Q: The target is the putative regulatory protein ENT26_16975 from Chloroflexota, and the binder is a nanobody.

Target sequence: MNVALVHVGFGNVVALNRLLAIVAPESAPVRRLMRHAAERELTIDATCGHKTKAVLVLDTGAIVLSALSPETIANRVRNPRDARAEREPRSETEDL

Starting nanobody: QVQLVESGGGLVQAGGTLKLSCAASGSTSGIDVMAWYRQAPGKQRELVASILLGKYTKYADSVKGRFTISKDNAENTLYLRMNSLKPEDTAVYYCKAIQYTPPEVTNYWGQGTQVTVSS

This is the structural model for those sequences.
């Protein structure tokens, strides 16, 4: 089986086939979802203490918190290969 | 408890269109994620498309641009509009829902609906 991985910051990865959504944490419905997941210990914090910029929803209902923006993560989903750094001349500066 | 019932499958010629429906019934509050999966004979079940909060969508690369997922929140019904169908889209299509209710997160699956695309 070939499982693609997407990097979500600070050396953390998520299997692409388990990823159902990538959203910003700004809206009230998304914040409510974050609270519900935290109450059930279904939250994987990959921010390393930095501000959460994206919430990734997995196929189990668990969520991953990332300090990378949804756009940055979505671009990595489209270009998962190791040599992508040279192919993204305009990318957001992220504190990893 | 939630029940999911798929409909709209059938036999269609390549290039054709189908619209699948998945009606959710029962205690449907807290269904924040819904998705379509498919399984062709001899293959593993794979994600086709997902929708979070009726709004945020994700598609498998193989269907992007041809399929559209949407949800009618008032009727708790998930849809998949499938355009430009190919023989490779032949599979049983399954509806999935994830319900977030204190103290649980519960996953539900439908029984599936067959889609067959002839060349």
């Amino acid at each position: 089986m070939n499982v693609a991985l997407v990097h979500v910051g600070f050396g953390n990865v998520v299997a692409l086939n388990r990823l159902l959504a990538i959203v910003a944490p700004e809206s009230a419905p998304v914040r409510r979802l974050m609270r519900h997941a935290a109450e059930r210990e279904l939250t994987i914090d990959a921010t390393c203490g930095h501000k959460t910029k994206a919430v990734l929803v997995l196929d189990t209902g668990a969520i991953v918190l990332s300090a990378l923006s949804p756009e940055t993560i979505a671009n990595r989903v489209r270009n998962p290969r190791d040599a992508r750094a040279e192919r993204e001349p305009r990318s957001e500066t992220e504190d990893l | 408890q939630v029940q999911l019932v798929e409909s709209g499958g059938g036999l269609v010629q390549a290039g054709g269109t189908l619209k699948l429906s998945c009606a959710a019934s029962g205690s449907t509050s807290g269904i924040d994620v819904m998705a379509w999966y498919r399984q062709a004979p001899g293959k593993q079940r794979e994600l086709v498309a997902s929708i979070l909060l009726g709004k945020y969508t994700k598609y498998a690369d193989s269907v992007k641009g041809r399929f559209t997922i949407s949800k009618d929140n008032a009727e708790n019904t998930l849809y998949l509009r499938m355009n430009s169908l190919k023989p490779e889209d032949t599979a049983v299509y399954y509806c999935k829902a994830i319900q977030y209710t204190p103290p649980e997160v519960t996953n539900y699956w439908g029984q599936g609906t067959q889609v067959t695309v002839s060349s």

How does the starting design sit?

A: All structures and binding effects here come from computation rather than measurement. Numbering is sequential along each chain, not by an antibody scheme.

The nanobody's CDR2 covers a hydrophobic patch. Its Leu52 rests against target Ala21, Val23 and Val57, flanked by binder Leu53 and Tyr56. Binder Ser50 hydrogen-bonds to the backbone of target Leu20, which framework Leu47 also touches. In CDR3, Lys96, Asn107 and Tyr100 hydrogen-bond to the backbone of a target loop, at Asp59, Thr60 and Gly61 respectively, while binder Pro103 and Val105 reach target Arg40 on a helix.

Q: What does Lys58→Leu + Glu104→Asp do?

A: Lys58 in CDR2 touches target Leu19 and Leu20 and hydrogen-bonds to the Leu19 backbone; Glu104 in CDR3 grazes target Arg40. The pair is predicted to improve binding and becomes the running best. Leu58 gives up the hydrogen bond but adds target Ala21, and Asp104 bonds to Arg40 through its backbone. Leucine plausibly suits this nonpolar patch, though either mutation could be responsible.

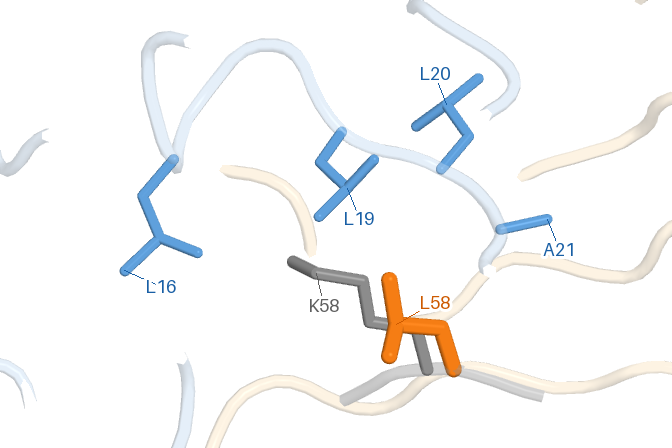
Lys58→Leu beside target Leu19, Leu20 and Ala21, with the old side chain gray, the new one orange and target residues blue. Here and below, any dashes link polar atoms that lie close in one sampled model; only those that persist from model to model count as bonds in the text.

Q: And Tyr100→Phe?

A: Tyr100 lies against target Leu33 and Gly61 and bonds to the Gly61 backbone. Predicted binding is greatly reduced. Phenylalanine keeps the ring contacts but cannot make that hydrogen bond, and binder Thr101, Asp104 and Val105 lose contacts with target Arg40. The hydroxyl probably helps hold CDR3 in position, so tyrosine stays.

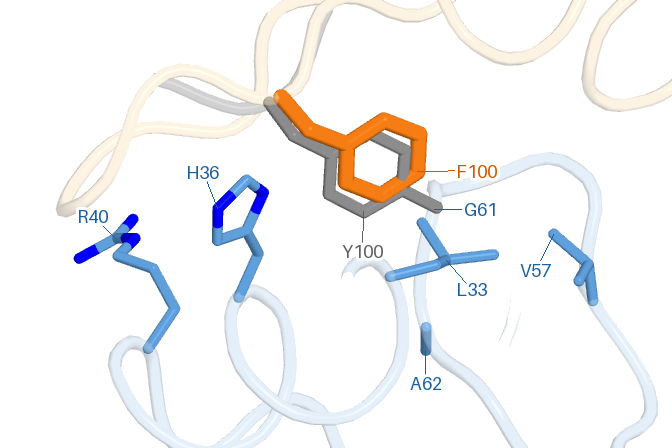
Tyr100→Phe with target Leu33, His36, Arg40 and Gly61.

Q: What about Asn107→Leu?

A: Asn107 bonds to the backbone of target Thr60. Predicted binding is essentially unchanged, and the running best stands. Leucine leans on Thr60 instead, perhaps making up for the lost hydrogen bond.

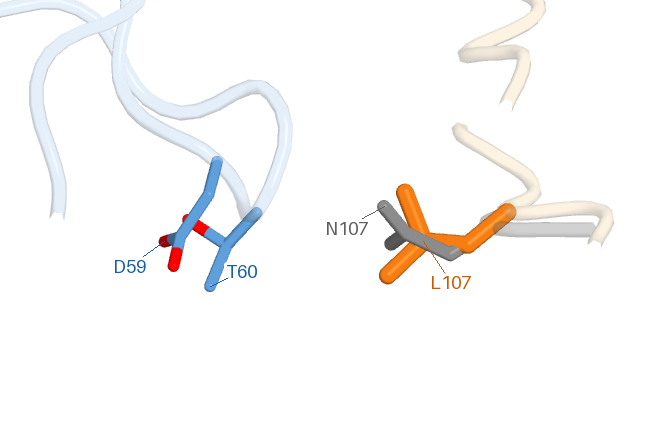
Asn107→Leu beside target Asp59 and Thr60.

Q: And Asn107→Phe?

A: This replaces the same link to target Thr60, and it is predicted to impair binding. Phenylalanine touches Thr60 as leucine does, so the contacts don't explain the difference. A bulky, rigid ring may fit this loop less well.

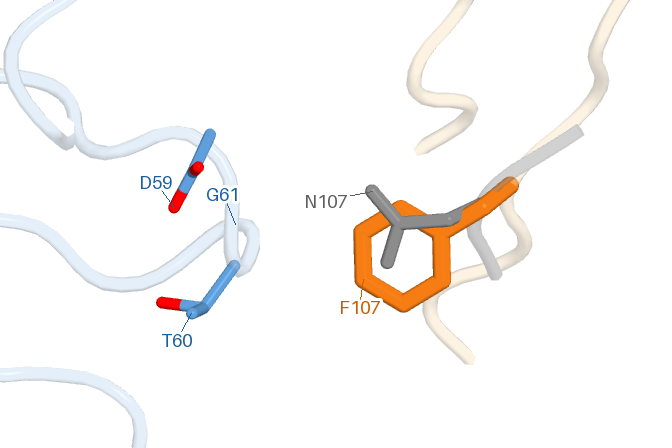
Asn107→Phe beside target Asp59, Thr60 and Gly61.

Q: How does Leu53→Val fare?

A: Leu53 touches Pro29 and Val30 on the target helix. Predicted binding stays about level, and leucine is retained. Valine reaches only Pro29, which suggests that the Val30 contact is dispensable.

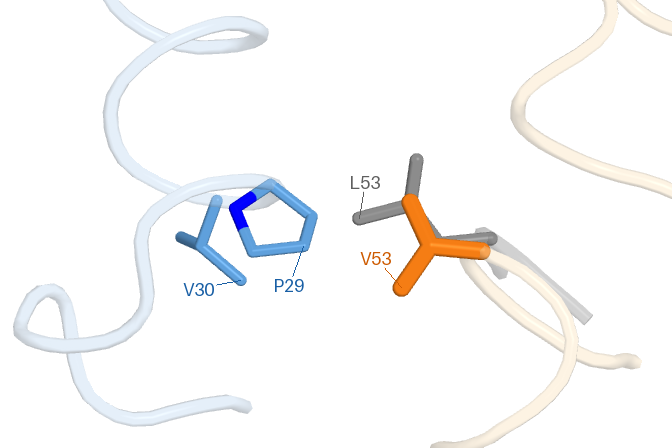
Leu53→Val next to target Pro29 and Val30.

Q: What happens with Leu58→Trp + Asp104→Gly?

A: Leu58 covers target Leu19, Leu20 and Ala21, and the Asp104 backbone bonds to target Arg40. The mutations are predicted to impair binding severely. The design has no reliable modelled placement, so new contacts can't be read. Tryptophan may crowd the patch, glycine may loosen CDR3, or both.

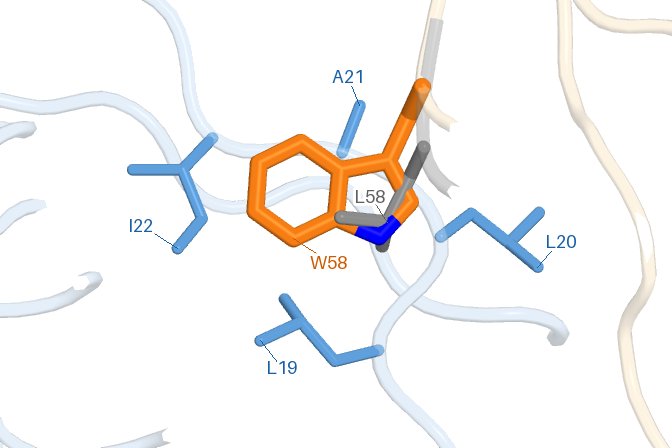
Leu58→Trp with target Leu19, Leu20, Ala21 and Ile22.

Q: And Pro102→Lys?

A: Pro102 in CDR3 only brushes target Glu39 and Arg40. Predicted binding is improved, and Lys102 joins Leu58 and Asp104 in the running best. Lysine itself hardly meets Arg40, and binder Val105 loses its contact there, so the contacts don't account for the gain. A freer backbone or a positive charge near target Glu39 might contribute.

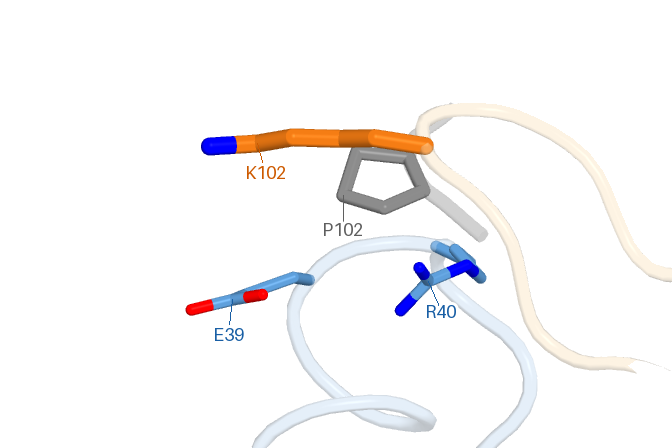
Pro102→Lys near target Glu39 and Arg40.

Q: What about Gly30→Ser + Leu53→Asp?

A: Gly30 in CDR1 has no lasting target contact, while Leu53 meets target Pro29 and Val30. Predicted binding is reduced. Ser30 remains out of contact; Asp53 keeps Pro29 and forms a salt bridge with target Arg32. New hydrogen bonds appear elsewhere, but binder Leu52 loses target Val57. The cost of placing a charge beside a hydrophobic patch may outweigh the polar gains, though the serine could also matter.

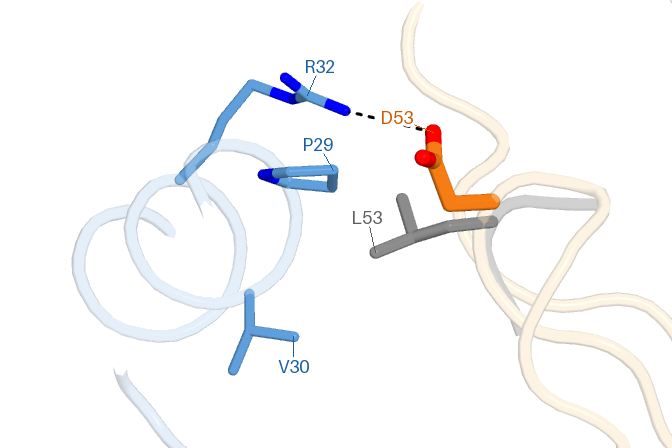
Leu53→Asp with target Pro29, Val30 and Arg32.

Q: How does Leu58→Tyr + Ile98→Phe fare?

A: In the running best, Leu58 touches target Leu19 and Leu20, and Ile98 in CDR3 sits against target Asp59 and Gly61. Predicted binding drops sharply, with no dependable arrangement of the complex. Either aromatic ring could be too large for its site.

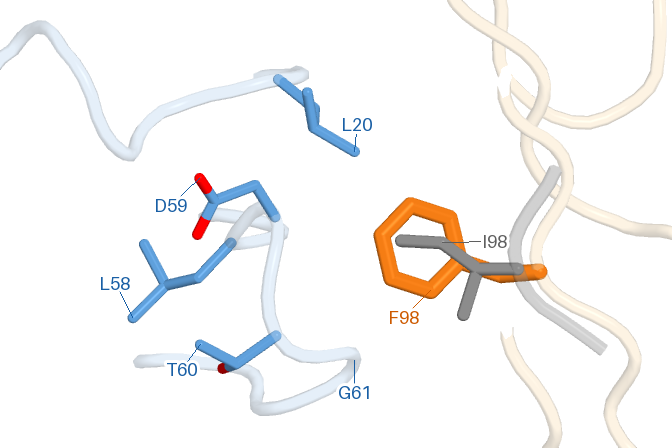
Ile98→Phe with target Leu20, Asp59, Thr60 and Gly61.

Q: And Leu53→Arg + Tyr56→Phe?

A: Leu53 contacts target Pro29 and Val30, and Tyr56 rests on target Val23. This design is predicted to impair binding greatly. Arg53 keeps Pro29 but lies close to the positive target Arg32. Phe56 touches Val23 and Val30, while binder Leu52 loses target Ala21 and Val57. Charge repulsion may be displacing CDR2, although the two mutations aren't separated.

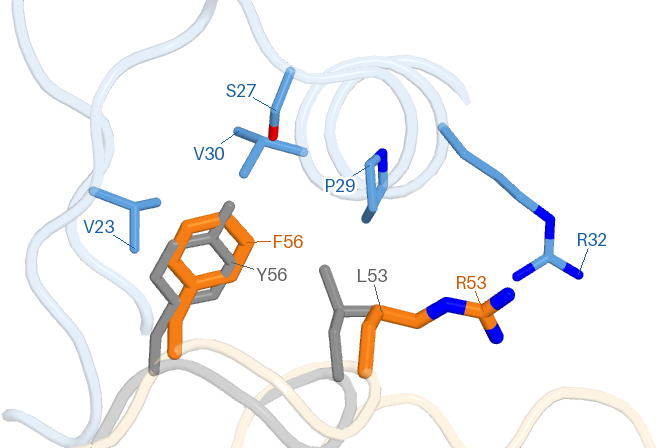
Leu53→Arg + Tyr56→Phe with target Val23, Pro29, Val30 and Arg32.

Q: What does Leu52→Arg do?

A: Leu52 nestles among target Ala21, Val23, Leu33 and Val57. Predicted binding is far weaker, and the nanobody's position becomes uncertain. A long, charged side chain probably cannot be buried among these nonpolar groups without a partner for its charge.

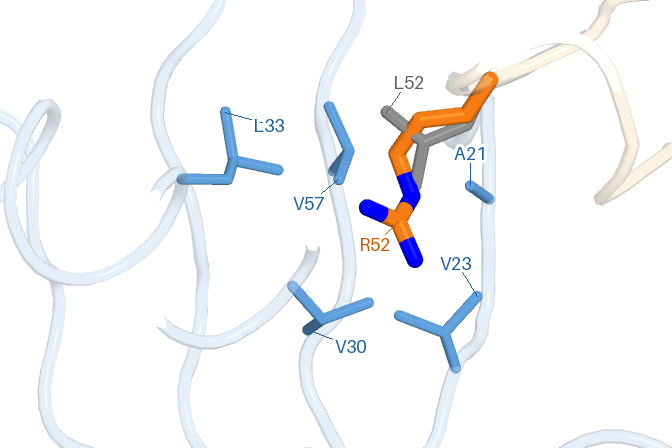
Leu52→Arg laid onto the earlier design's pose, among target Ala21, Val23, Val30, Leu33 and Val57.

Q: What about Tyr56→Trp + Asp104→Glu?

A: Tyr56 touches target Val23, and Asp104 bonds through its backbone to target Arg40. Predicted binding is about the same, so neither mutation is kept. Trp56 adds target Val30, and Glu104 keeps the backbone bond. Restoring glutamate without evident cost hints that Leu58 drives the earlier paired gain, though tryptophan could be masking a loss.

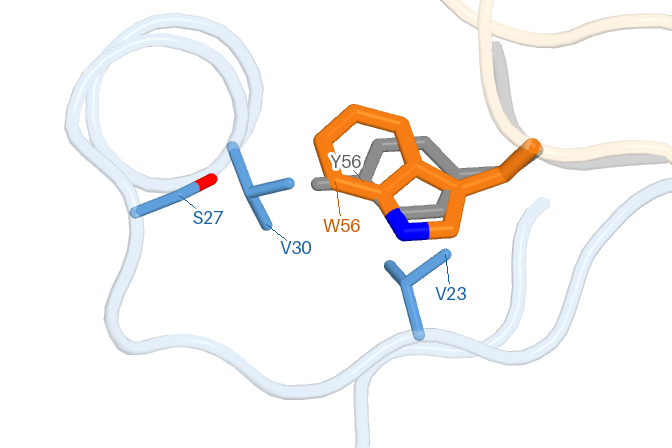
Tyr56→Trp beside target Val23, Ser27 and Val30.

Q: And Lys102→Asp + Asn107→Glu?

A: Lys102 skims target Arg40, and in this running best Asn107 only lightly meets target Asp59 and Thr60. The pair is predicted to impair binding. The new residues make the same marginal contacts, which leaves the loss unexplained. Added negative charge near target Glu39 and Asp59 is one possible cause.

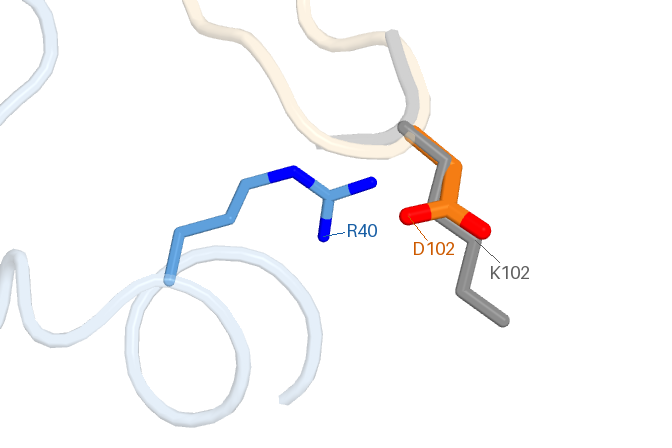
Lys102→Asp near target Arg40.

Q: How does Leu58→Val fare?

A: Leu58 spans target Leu19 and Leu20. With valine, predicted binding is reduced. The shorter side chain touches only Leu20, so leucine's extra reach appears useful.

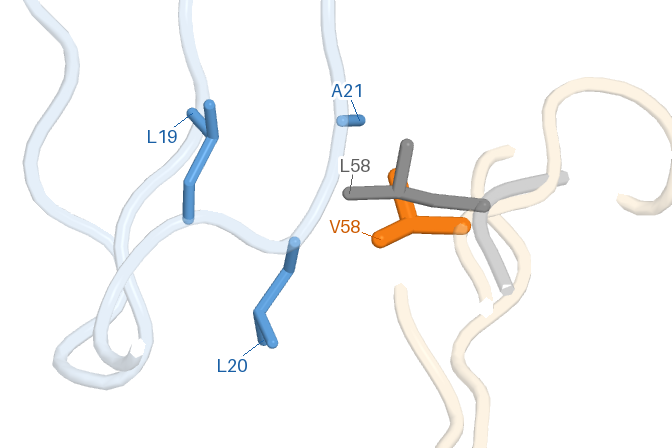
Leu58→Val beside target Leu19, Leu20 and Ala21.

Q: What happens with Leu52→Ile?

A: Leu52 contacts target Ala21, Val23, Leu33 and Val57. Predicted binding is greatly reduced. Isoleucine retains only Ala21, and a new salt bridge from binder Asp32 to target Arg32 doesn't compensate. Isoleucine matches leucine in size but branches closer to the backbone, so this site seems to select for shape as well as hydrophobicity.

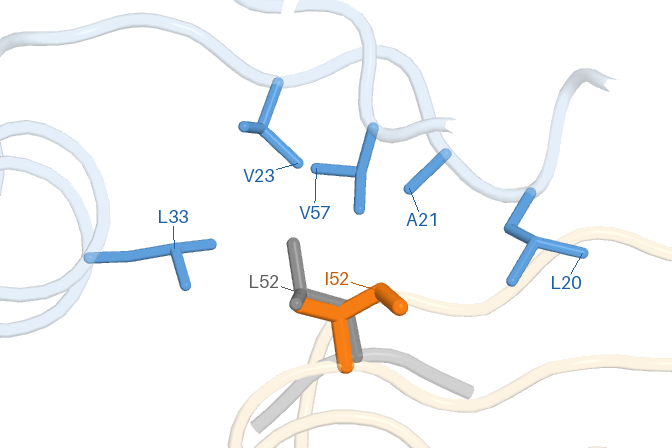
Leu52→Ile among target Ala21, Val23, Leu33 and Val57.

Q: And Ile98→Pro?

A: Ile98 lies along target Asp59 and Gly61. The mutation is predicted to impair binding severely, leaving no trustworthy pose. Proline restricts the backbone and removes its amide hydrogen, which may distort the stretch that presents binder Lys96 and Tyr100.

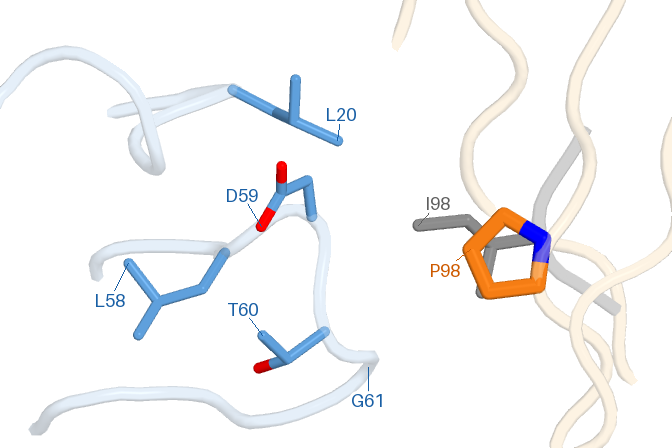
Ile98→Pro with target Leu20, Asp59, Thr60 and Gly61.

Q: What about Leu52→Gln + Leu58→Gly?

A: Leu52 sits among target Ala21, Val23, Leu33 and Val57, and Leu58 covers target Leu19 and Leu20. Predicted binding falls steeply, and no clear binding position emerges. Making one side chain polar and removing the other likely strips away much of CDR2's hydrophobic contact.

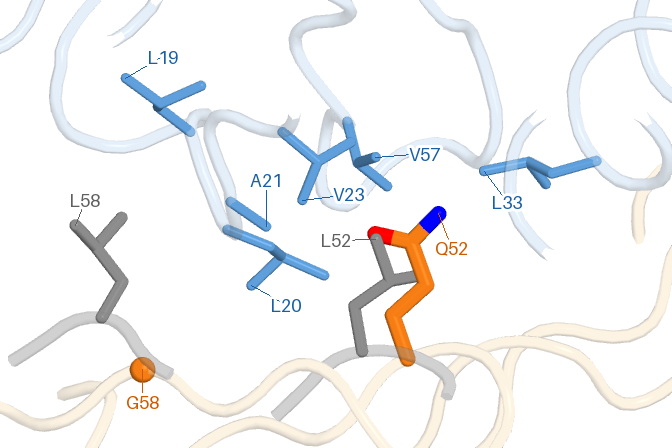
Leu52→Gln + Leu58→Gly with target Leu19, Leu20, Ala21, Val23, Leu33 and Val57.

Q: What does Pro103→Glu do?

A: In the running best, Pro103 in CDR3 makes only glancing contact with target Arg40. The mutation is predicted to improve binding and is carried forward. Glu103 bonds to Arg40 through its backbone, and binder Val105 gains target Arg40 and Gly61, although binder Leu52 and Leu53 shed some contacts. No salt bridge appears, so the gain may come from letting the loop settle once proline is gone.

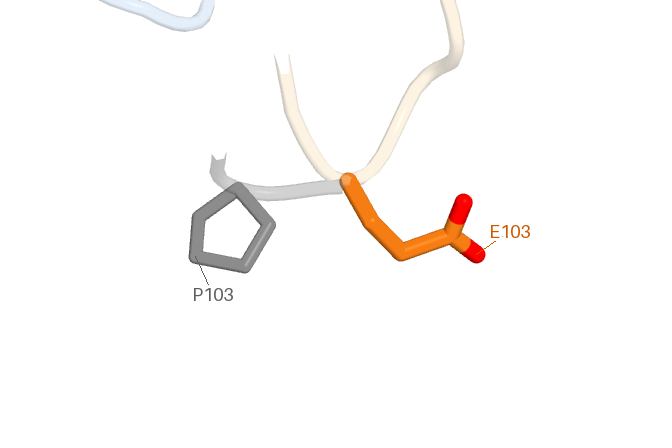
Pro103→Glu, with no target residue close enough to be drawn.

Q: Which design is best overall?

A: It is the one carrying Lys58→Leu + Pro102→Lys + Pro103→Glu + Glu104→Asp. Its predicted binding is greatly improved over the start, and its interface is modelled with confidence.

Final nanobody: QVQLVESGGGLVQAGGTLKLSCAASGSTSGIDVMAWYRQAPGKQRELVASILLGKYTLYADSVKGRFTISKDNAENTLYLRMNSLKPEDTAVYYCKAIQYTKEDVTNYWGQGTQVTVSS

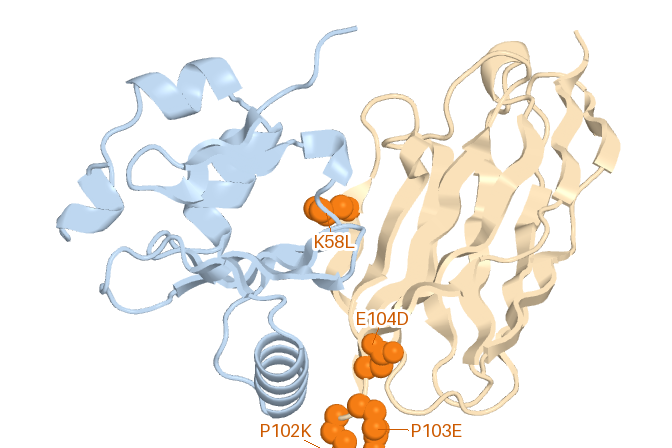
The whole final complex, with the target pale blue, the binder pale orange and side chains that differ from the start as orange spheres.

Q: What does this target want from a binder?

A: The predictions favor closely fitted hydrophobic side chains over target Leu19, Leu20, Ala21 and Val23. On the binder, that means leucine at 52, where even isoleucine is costly, and leucine at 58, where valine falls short. Binder position 53 accepts leucine or valine, and 56 appears to accept tyrosine or tryptophan.

They also favor hydrogen bonds to the target backbone, notably from binder Tyr100 to target Gly61. Binder Ser50 and Lys96 keep similar bonds, though neither is varied, and Ile98 is best left beside that loop. Near target Arg40, the preferred CDR3 has lysine at 102 and glutamate at 103 in place of prolines.

The predictions argue against arginine at binder position 52, proline at 98, and phenylalanine at 100 or 107. Less certainly, because the mutations come in pairs, they disfavor charge at 53, aromatic bulk at 58 or 98, and acidic residues at 102 or 107.